# Mutating a nanobody against RaiA

The target is the ribosome-associated translation inhibitor RaiA, from candidate phyla bacteria.

Target sequence: MQIHIKGTNLELTDAIKNYAHEKISSLEKFYDGVLIARVEVGVTTKHHQKGNIFRAEANLEVPQKYNLRAEAEKEDLYMAINEVKDDLQRQIKKFKEKKRGNFKF

Starting nanobody, numbered sequentially rather than by an antibody scheme: QVQLQESGGGLVQAGGSLRLSCAASGTISKIPLMGWYRQAPGKEREFVATILDDGTTRYADSVKGRFTISRDNAKNTVYLQMNSLKPEDTAVYYCAVVVSGRSAKDYWGQGTQVTVSS

Computed backbone of the complex, before any changes:
């Protein structure tokens, strides 16, 4: 799959890009038909006494005009990215079950 | 609040081996990602290898099969075993880590020189 990563209110360092890339690319183990993954990571921010709230979002473009989308907000960016990956993994399972029923030959 | 100390660089003949180490110290809770990057003179910094907290590794195509990344979580230390070194591997090698917490900041070491002569 092609993976595009965007940062919002956050410096998108090589380390952050690499973490997001590896977590989203791991979804290929469950479905090899994802065409494009568009990932956004950032700070939702504002009035926090104890630090930032981070947001991760990913949109997976799959065949036949389907999109799978997940987002998460956490006090830790890497936890947010992991939750997005886990959510997409669950959605991929449901998508494959539906597609298998539709494409029985 | 996090300091990185690289070691293990130096001069080596082509075909030789080196092992780089990078120890993280300071105020550290968890380290989701540790990695190695390099910059040759006149070139942009490039990715070499990463290792995640779950043990997942990734390598640049140019080093696959020759370099091995590993980590010791008890010591907050990442290693890069570099085998079958080539003159093209000559660069300053930097370690980088990401530390869990309410900051999305990454930390970089000062770099260690690796020189591979023919």
């Amino acid at each position: 799959m092609q993976i595009h990563i965007k940062g919002t209110n956050l410096e998108l360092t090589d380390a952050i890009k690499n973490y997001a890339h590896e977590k989203i690319s791991s979804l290929e183990k469950f479905y090899d038909g994802v065409l494009i993954a568009r990932v956004e990571v950032g700070v939702t921010t504002k009035h926090h006494q104890k630090g930032n709230i981070f947001r991760a979002e990913a949109n997976l473009e799959v065949p036949q005009k389907y999109n799978l989308r997940a987002e998460a907000e956490k006090e830790d960016l890497y936890m947010a990215i992991n939750e997005v990956k886990d959510d997409l993994q669950r959605q991929i399972k449901k998508f494959k079950e539906k597609k298998r029923g539709n494409f029985k030959f | 609040q996090v300091q990185l100390q690289e070691s293990g660089g130096g001069l080596v003949q082509a075909g030789g081996s080196l092992r780089l180490s990078c120890a993280a110290s300071g105020t550290i809770s968890k380290i989701p990602l540790m990695g190695w990057y390099r910059q040759a003179p006149g070139k942009e910094r490039e990715f070499v290898a990463t290792i995640l907290d779950d043990g997942t590794t990734r390598y640049a195509d140019s080093v696959k099969g020759r370099f091995t990344i590993s980590r010791d979580n008890a010591k907050n230390t990442v290693y890069l075993q570099m085998n079958s070194l080539k003159p093209e591997d000559t660069a300053v090698y930097y370690c980088a880590v990401v530390v869990s917490g309410r900051s999305a900041k990454d930390y970089w070491g000062q770099g260690t020189q690796v020189t591979v002569s023919s």

All structures and binding outcomes here are computed predictions, with no experiments behind them.

## 1. Mutant L33I/T50G

Q: Briefly, what does L33I/T50G do to predicted binding?

A: It impairs it. The mutations move a side-chain branch in CDR1 and remove a side chain in CDR2. Neither the starting nanobody nor the mutant can be placed reliably on the target, so contacts cannot explain the difference. The starting sequence remains the working design.

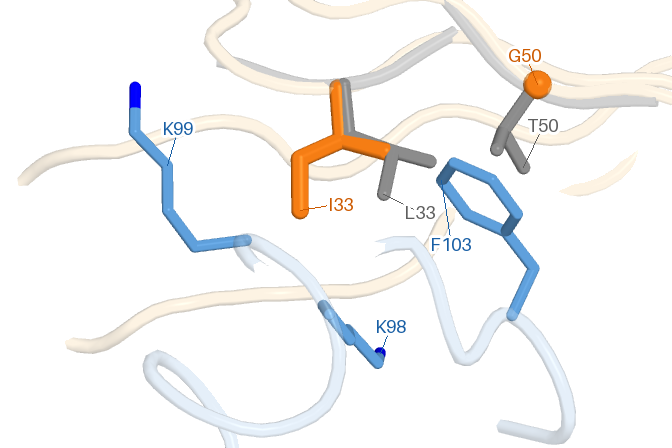
L33I/T50G with the old binder laid onto the new pose, showing old side chains in gray, new ones in orange and target K98, K99 and F103 in blue. Here and below, any dashes link polar atoms that lie close in one sampled model; the text goes by what most predictions agree on, which may be fewer bonds.

## 2. Mutant P32Y/D54S

Q: With P32Y/D54S, would the binder be expected to hold the target more firmly?

A: Yes, more firmly. A credible complex now emerges. In CDR1, Y32 rests against target Y19, D76 and Y78 and hydrogen-bonds to D76, while S54 in CDR2 grazes target K23. Tyrosine offers an aromatic ring and a hydroxyl that proline lacks, and losing D54 may ease repulsion from target E22, but the two effects cannot be separated. Both mutations enter the working design.

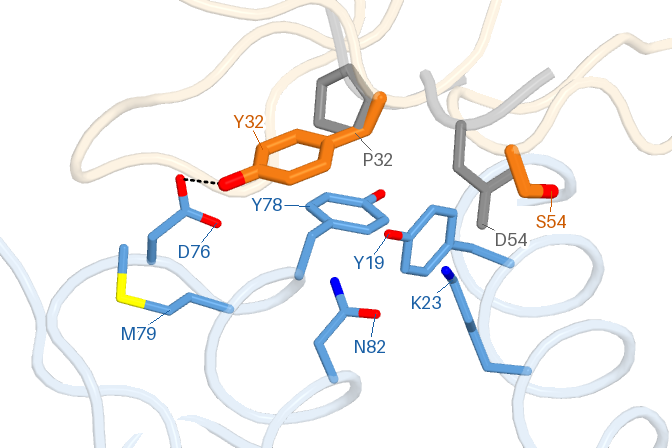
P32Y/D54S with target Y19, K23, D76, Y78, M79 and N82.

## 3. Mutant T56Y

Q: Is T56Y harmful or helpful?

A: Harmful, the prediction suggests. T56 in CDR2 only brushes target E22, yet with tyrosine there the binder's placement becomes uncertain. This spot may have too little room for a large ring. The working design keeps T56.

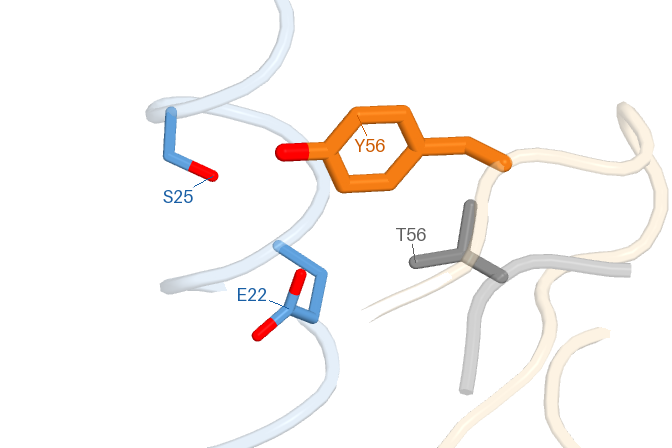
T56Y with target E22 and S25.

## 4. Mutant R102V

Q: In short, how does R102V affect modelled binding?

A: It impairs it greatly. R102 in CDR3 lies against target E75 and forms a salt bridge with it. Valine has neither the reach nor the positive charge to do the same, which probably explains why the mutant finds no dependable position. R102 stays.

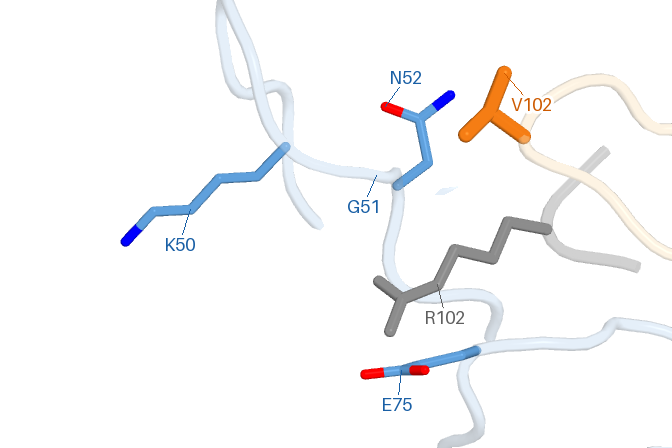
R102V with target K50, G51, N52 and E75.

## 5. Mutant Y32M

Q: Would Y32M give a firmer predicted grip?

A: No, a much weaker one. Y32 in CDR1 meets target Y19 and Y78 while hydrogen-bonding to target D76. Methionine is hydrophobic but flexible, with no ring or hydroxyl, and no convincing complex forms. The site seems to need more than nonpolar bulk, and Y32 is retained.

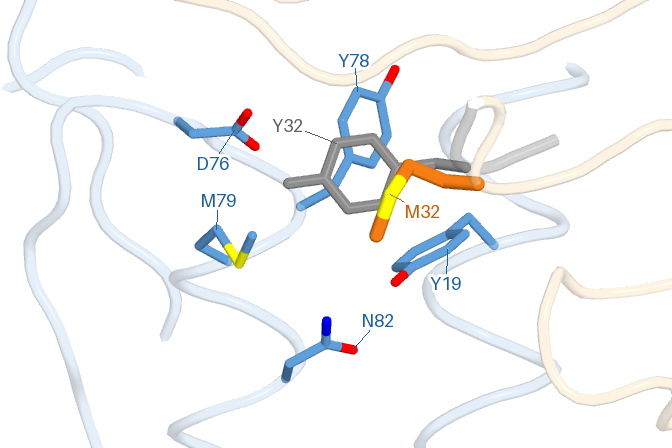
Y32M with target Y19, D76, Y78, M79 and N82.

## 6. Mutant S103W

Q: Does S103W help or harm?

A: It harms predicted binding severely. S103 in CDR3 makes only glancing contact with target F54. A tryptophan could in principle extend that contact, but the mutant has no well-defined binding position. The loop may be unable to accommodate so large a side chain. S103 stays.

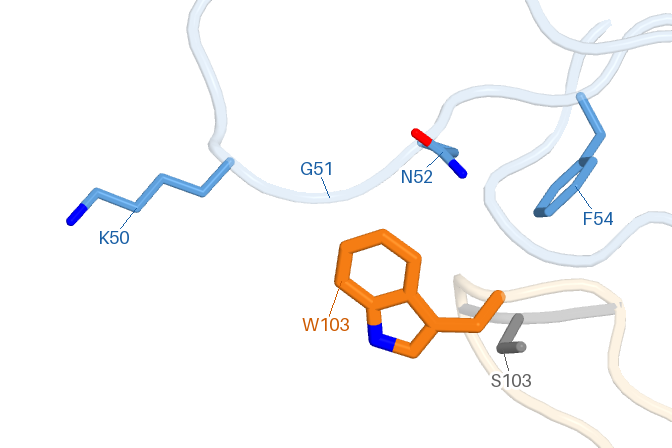
S103W with target K50, G51, N52 and F54.

## 7. Mutant L52F

Q: Briefly, what does L52F do to computed binding?

A: It improves it greatly. L52 in CDR2 sits against target Y19 and E22, and F52 keeps those partners while also reaching target N18. Nearby, binder S54 gains a hydrogen bond to target E22. In CDR3, S103 settles against target F54, and binder A104 shifts from that residue to target Y78. The broad, flat ring plausibly covers the target helix better and adjusts how the other loops sit. F52 joins the working design.

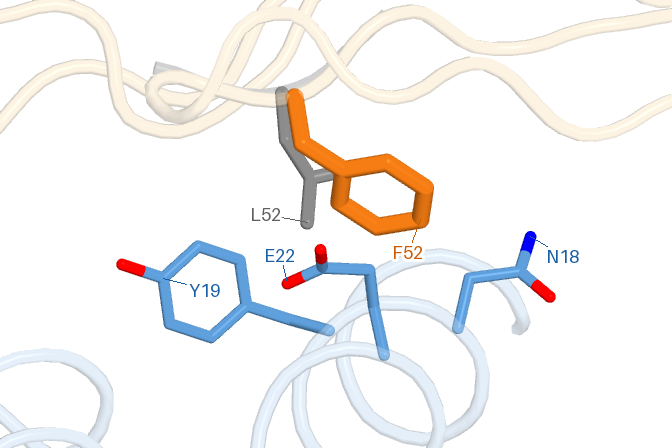
L52F with target N18, Y19 and E22.

## 8. Mutant S54F/V98T

Q: With S54F/V98T, would the binder be predicted to hold on more tightly?

A: No, far less tightly. S54F removes the CDR2 hydroxyl that bonds to target E22, and V98T puts a polar group where the CDR3 valine leans on target Y78. Either mutation, or both, could explain why the mutant no longer docks convincingly. Neither is kept.

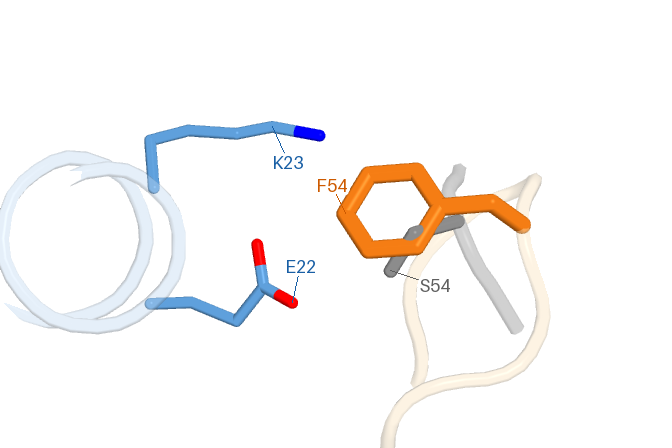
S54F, with the mutant laid onto the earlier design's pose, beside target E22 and K23.

## 9. Mutant Y32L/S54D

Q: Is Y32L/S54D harmful or helpful?

A: Very harmful, as modelled. Leucine in CDR1 cannot reproduce Y32's aromatic contact with target Y19 and Y78 or its hydrogen bond to target D76. In CDR2, aspartate replaces a hydrogen-bond partner of target E22 with a charge likely to repel it. The complex becomes uncertain, with neither mutation singled out, and the working design is unchanged.

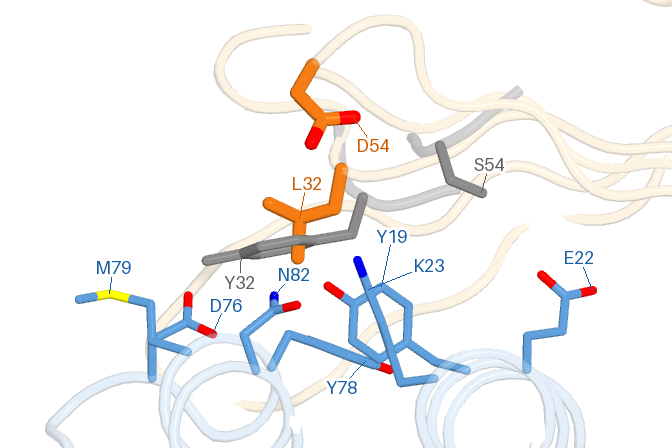
Y32L/S54D with target Y19, E22, K23, D76, Y78, M79 and N82.

## 10. Mutant F52Y/A104E

Q: In short, how does F52Y/A104E affect predicted binding?

A: It impairs it sharply. F52Y adds a hydroxyl to the CDR2 ring that covers target N18, Y19 and E22. A104E puts a long, charged side chain where a CDR3 methyl meets target Y78. Burying either polar group could be costly, but without a trustworthy structure the cause stays open. Both mutations are dropped.

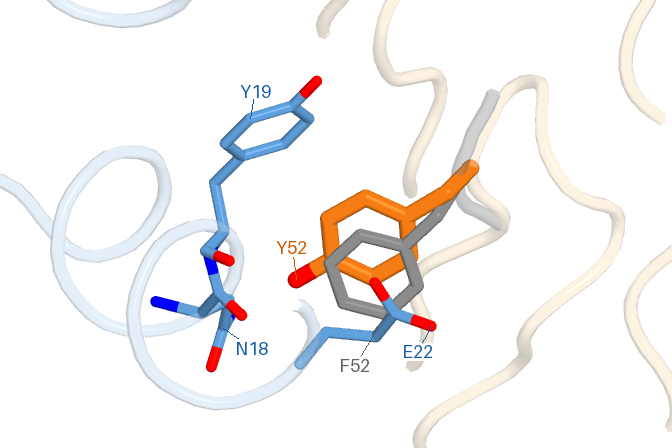
F52Y, with the mutant laid onto the earlier design's pose, beside target N18, Y19 and E22.

## 11. Mutant Y32H/D53R

Q: Would Y32H/D53R give a firmer modelled hold?

A: No, a far weaker one. D53 in CDR2 hydrogen-bonds to target Y19 and forms a salt bridge with target K23, which arginine would probably repel. In CDR1, histidine keeps a ring but may be too short to reach target D76 as Y32 does. Either could account for the mutant's unresolved placement. Y32 and D53 remain.

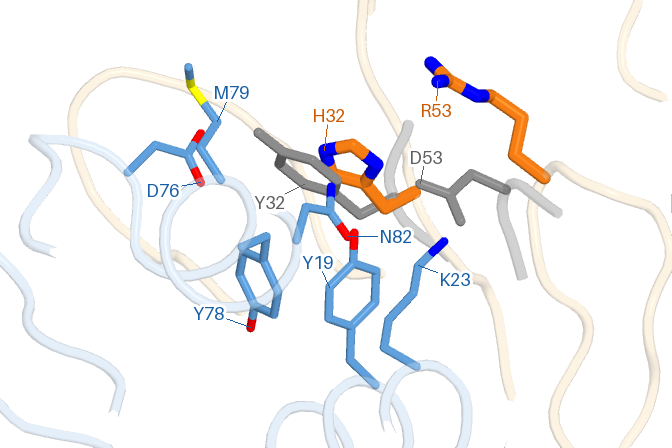
Y32H/D53R with target Y19, K23, D76, Y78, M79 and N82.

## 12. Mutant D53T

Q: Does D53T help or harm?

A: It does great harm in the prediction. D53 in CDR2 engages target Y19 and K23, and without it the binder cannot be positioned reliably. Threonine is similar in size and can still hydrogen-bond, but it cannot form the salt bridge, suggesting that the negative charge matters. The working design keeps D53.

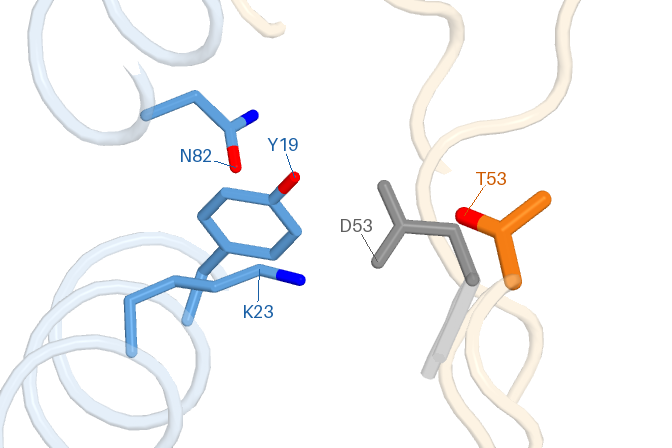
D53T, with the mutant laid onto the earlier design's pose, beside target Y19, K23 and N82.

## 13. Mutant G101S

Q: Briefly, what does G101S do to predicted binding?

A: It has essentially no effect. The backbone of G101 in CDR3 hydrogen-bonds to target D76. S101 only skims target E75 and D76, but binder S100 takes up a hydrogen bond to that aspartate. Binder A104 also moves from target Y78 to target F54, which binder S103 leaves. Gains and losses appear to cancel, and G101 stays.

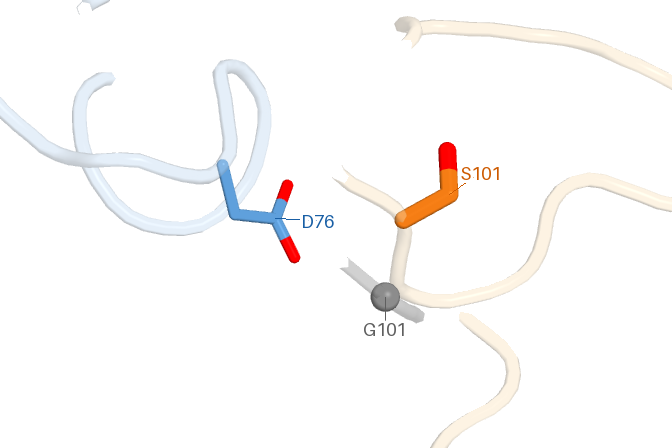
G101S with target D76.

## 14. Mutant F52L/D106E

Q: With F52L/D106E, would the binder be expected to hold the target more firmly?

A: No, less firmly. Leucine in CDR2 still meets target Y19 and E22 but loses N18, and binder S54 loses its hydrogen bond to target E22. In CDR3, D106 only brushes target T13, A15 and Y78, whereas the longer E106 lies against target T13 and A15 and hydrogen-bonds to T13. Since L52F alone helps so much, its reversal is the likelier cause. Neither mutation is carried forward.

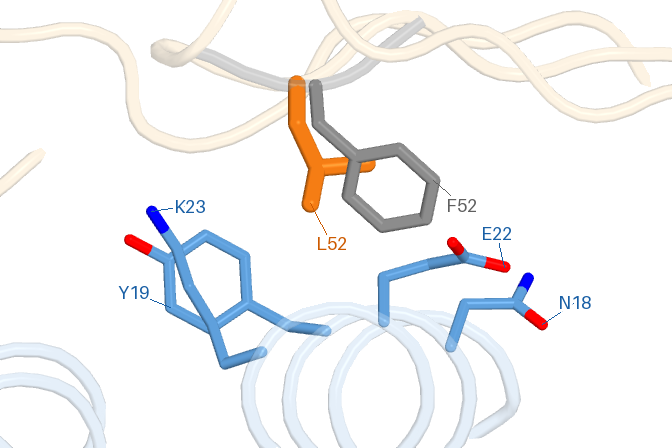
F52L with target N18, Y19, E22 and K23.

## 15. Mutant F52R/S54W

Q: Is F52R/S54W harmful or helpful?

A: Very harmful, by the computed result. Arginine might seem a match for target E22, but it replaces the CDR2 ring lying across target N18, Y19 and E22. Tryptophan meanwhile adds bulk where binder S54 hydrogen-bonds to that glutamate. No clear binding arrangement survives, perhaps through lost packing, crowding or both. F52 and S54 stay.

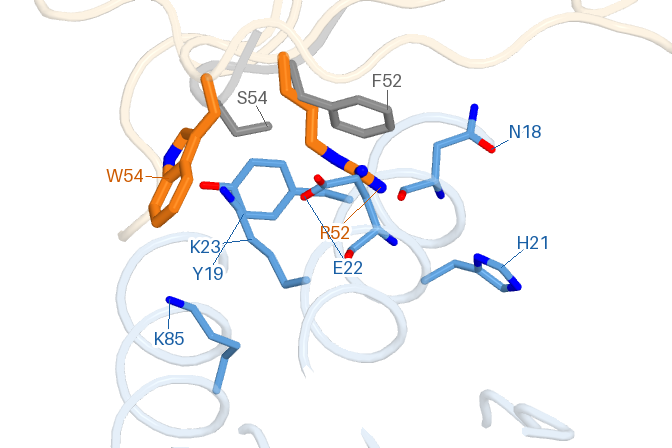
F52R/S54W, with the mutant laid onto the earlier design's pose, beside target N18, Y19, H21, E22, K23 and K85.

## 16. Mutant S100L

Q: In short, how does S100L affect modelled binding?

A: It impairs it badly. S100 in CDR3 has only marginal contact with target D76, yet the leucine mutant cannot be placed with confidence. So light a contact does not explain the size of the loss, though leucine may crowd the aspartate or distort the loop. S100 is retained.

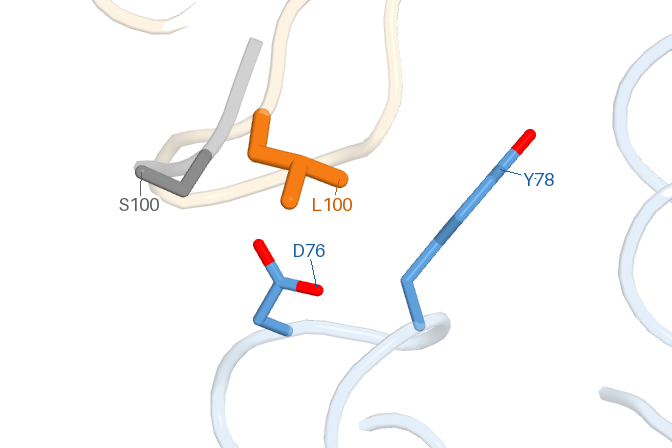
S100L with target D76 and Y78.

## 17. Mutant D106P

Q: Would D106P give a firmer predicted grip?

A: Yes, a firmer one. D106 in CDR3 grazes target T13, A15 and Y78, and P106 grazes only A15, so the benefit is probably indirect. Binder A104 now nestles against target F54 and L77, trading its packing on target Y78 for a backbone hydrogen bond to it. Binder S103 gives up its packing on target F54. Proline's restricted backbone may favor a loop shape that fits better. P106 enters the working design.

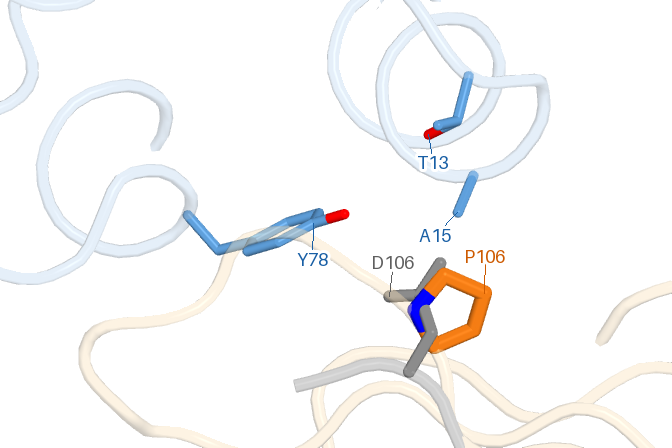
D106P with target T13, A15 and Y78.

## 18. Mutant D53M

Q: Does D53M help or harm?

A: It harms predicted binding greatly. D53 in CDR2 sits near the like charge of target E22, but it also rests on target Y19, hydrogen-bonds to it and pairs with target K23. M53 makes no lasting contact. Elsewhere, binder T50 gains contact with target N18, while binder L33 loses target A15. The aspartate's polar bonds evidently outweigh any repulsion, in line with D53T. D53 stays.

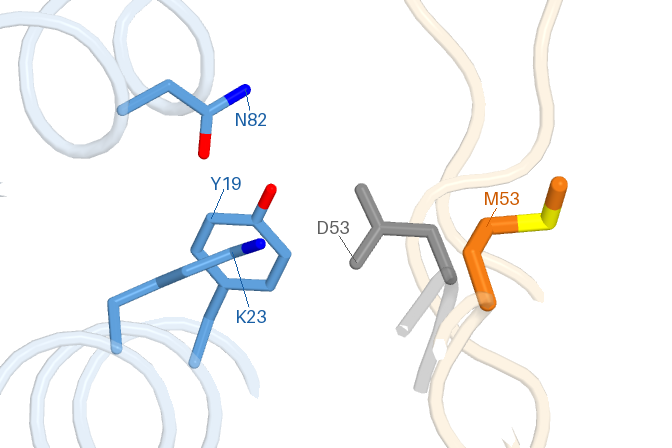
D53M with target Y19, K23 and N82.

## 19. Mutant Y32N/S54Y

Q: Briefly, what does Y32N/S54Y do to computed binding?

A: It impairs it severely. Asparagine in CDR1 lacks the ring and reach with which Y32 engages target Y19, D76 and Y78. Tyrosine in CDR2 keeps a hydroxyl, but probably holds it too far out to bond to target E22 as S54 does. The docking becomes unreliable, and either mutation may be responsible. Neither is kept.

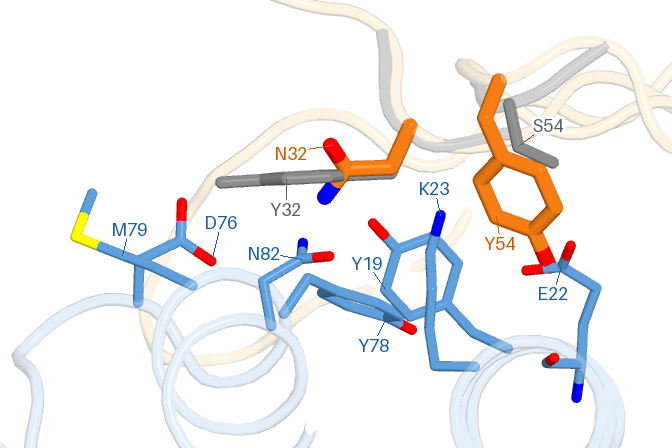
Y32N/S54Y, with the mutant laid onto the earlier design's pose, beside target Y19, E22, K23, D76, Y78, M79 and N82.

## What RaiA wants from a binder

The best design carries P32Y/L52F/D54S/D106P. It has a confidently modelled interface and is predicted to bind far better than the start.

Final sequence: QVQLQESGGGLVQAGGSLRLSCAASGTISKIYLMGWYRQAPGKEREFVATIFDSGTTRYADSVKGRFTISRDNAKNTVYLQMNSLKPEDTAVYYCAVVVSGRSAKPYWGQGTQVTVSS

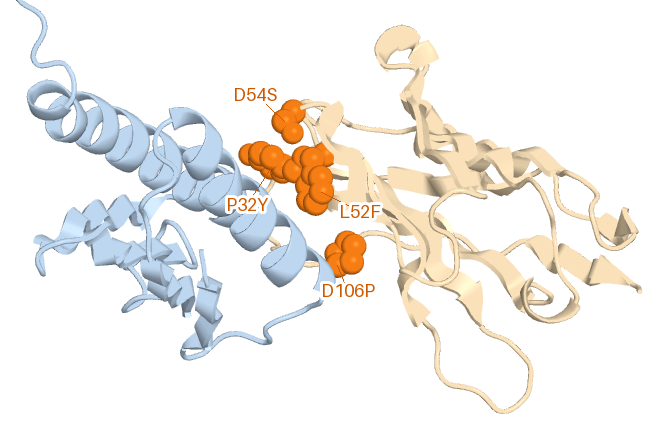
The whole final complex, with the target in pale blue, the binder in pale orange and the side chains that differ from the start as orange spheres.

The predictions favor a binder that spans two stretches of the target, D14 to K23 and E75 to Y78, with aromatic rings at binder positions 32 and 52. Tyrosine at 32 links the stretches, meeting target Y19 and Y78 and hydrogen-bonding to target D76. Phenylalanine at 52 covers target N18, Y19 and E22. Binder L33 adds packing against target A15 and Y19, binder V98 against target Y78, and framework Y37 against target D14.

Around this core, they favor complementary charges: aspartate at binder position 53 for target K23, and arginine at 102 for target E75. Small hydroxyl side chains at binder positions 54 and 56 hydrogen-bond to target E22, and binder R58 does so to target N18. In CDR3, they favor small residues at 100, 101, 103 and 104, with proline at 106. In that loop, binder A104 fits against target I16, F54 and L77 and bonds through its backbone to target Y78.

The predictions disfavor removing the charge of binder D53 or R102, replacing Y32, and adding bulk at 56, 100 or 103, where light contact does not imply spare room. Large or acidic residues at binder position 54, and tyrosine or arginine at 52, also appear in mutants that fare poorly, but that evidence is weaker because each comes paired with another mutation.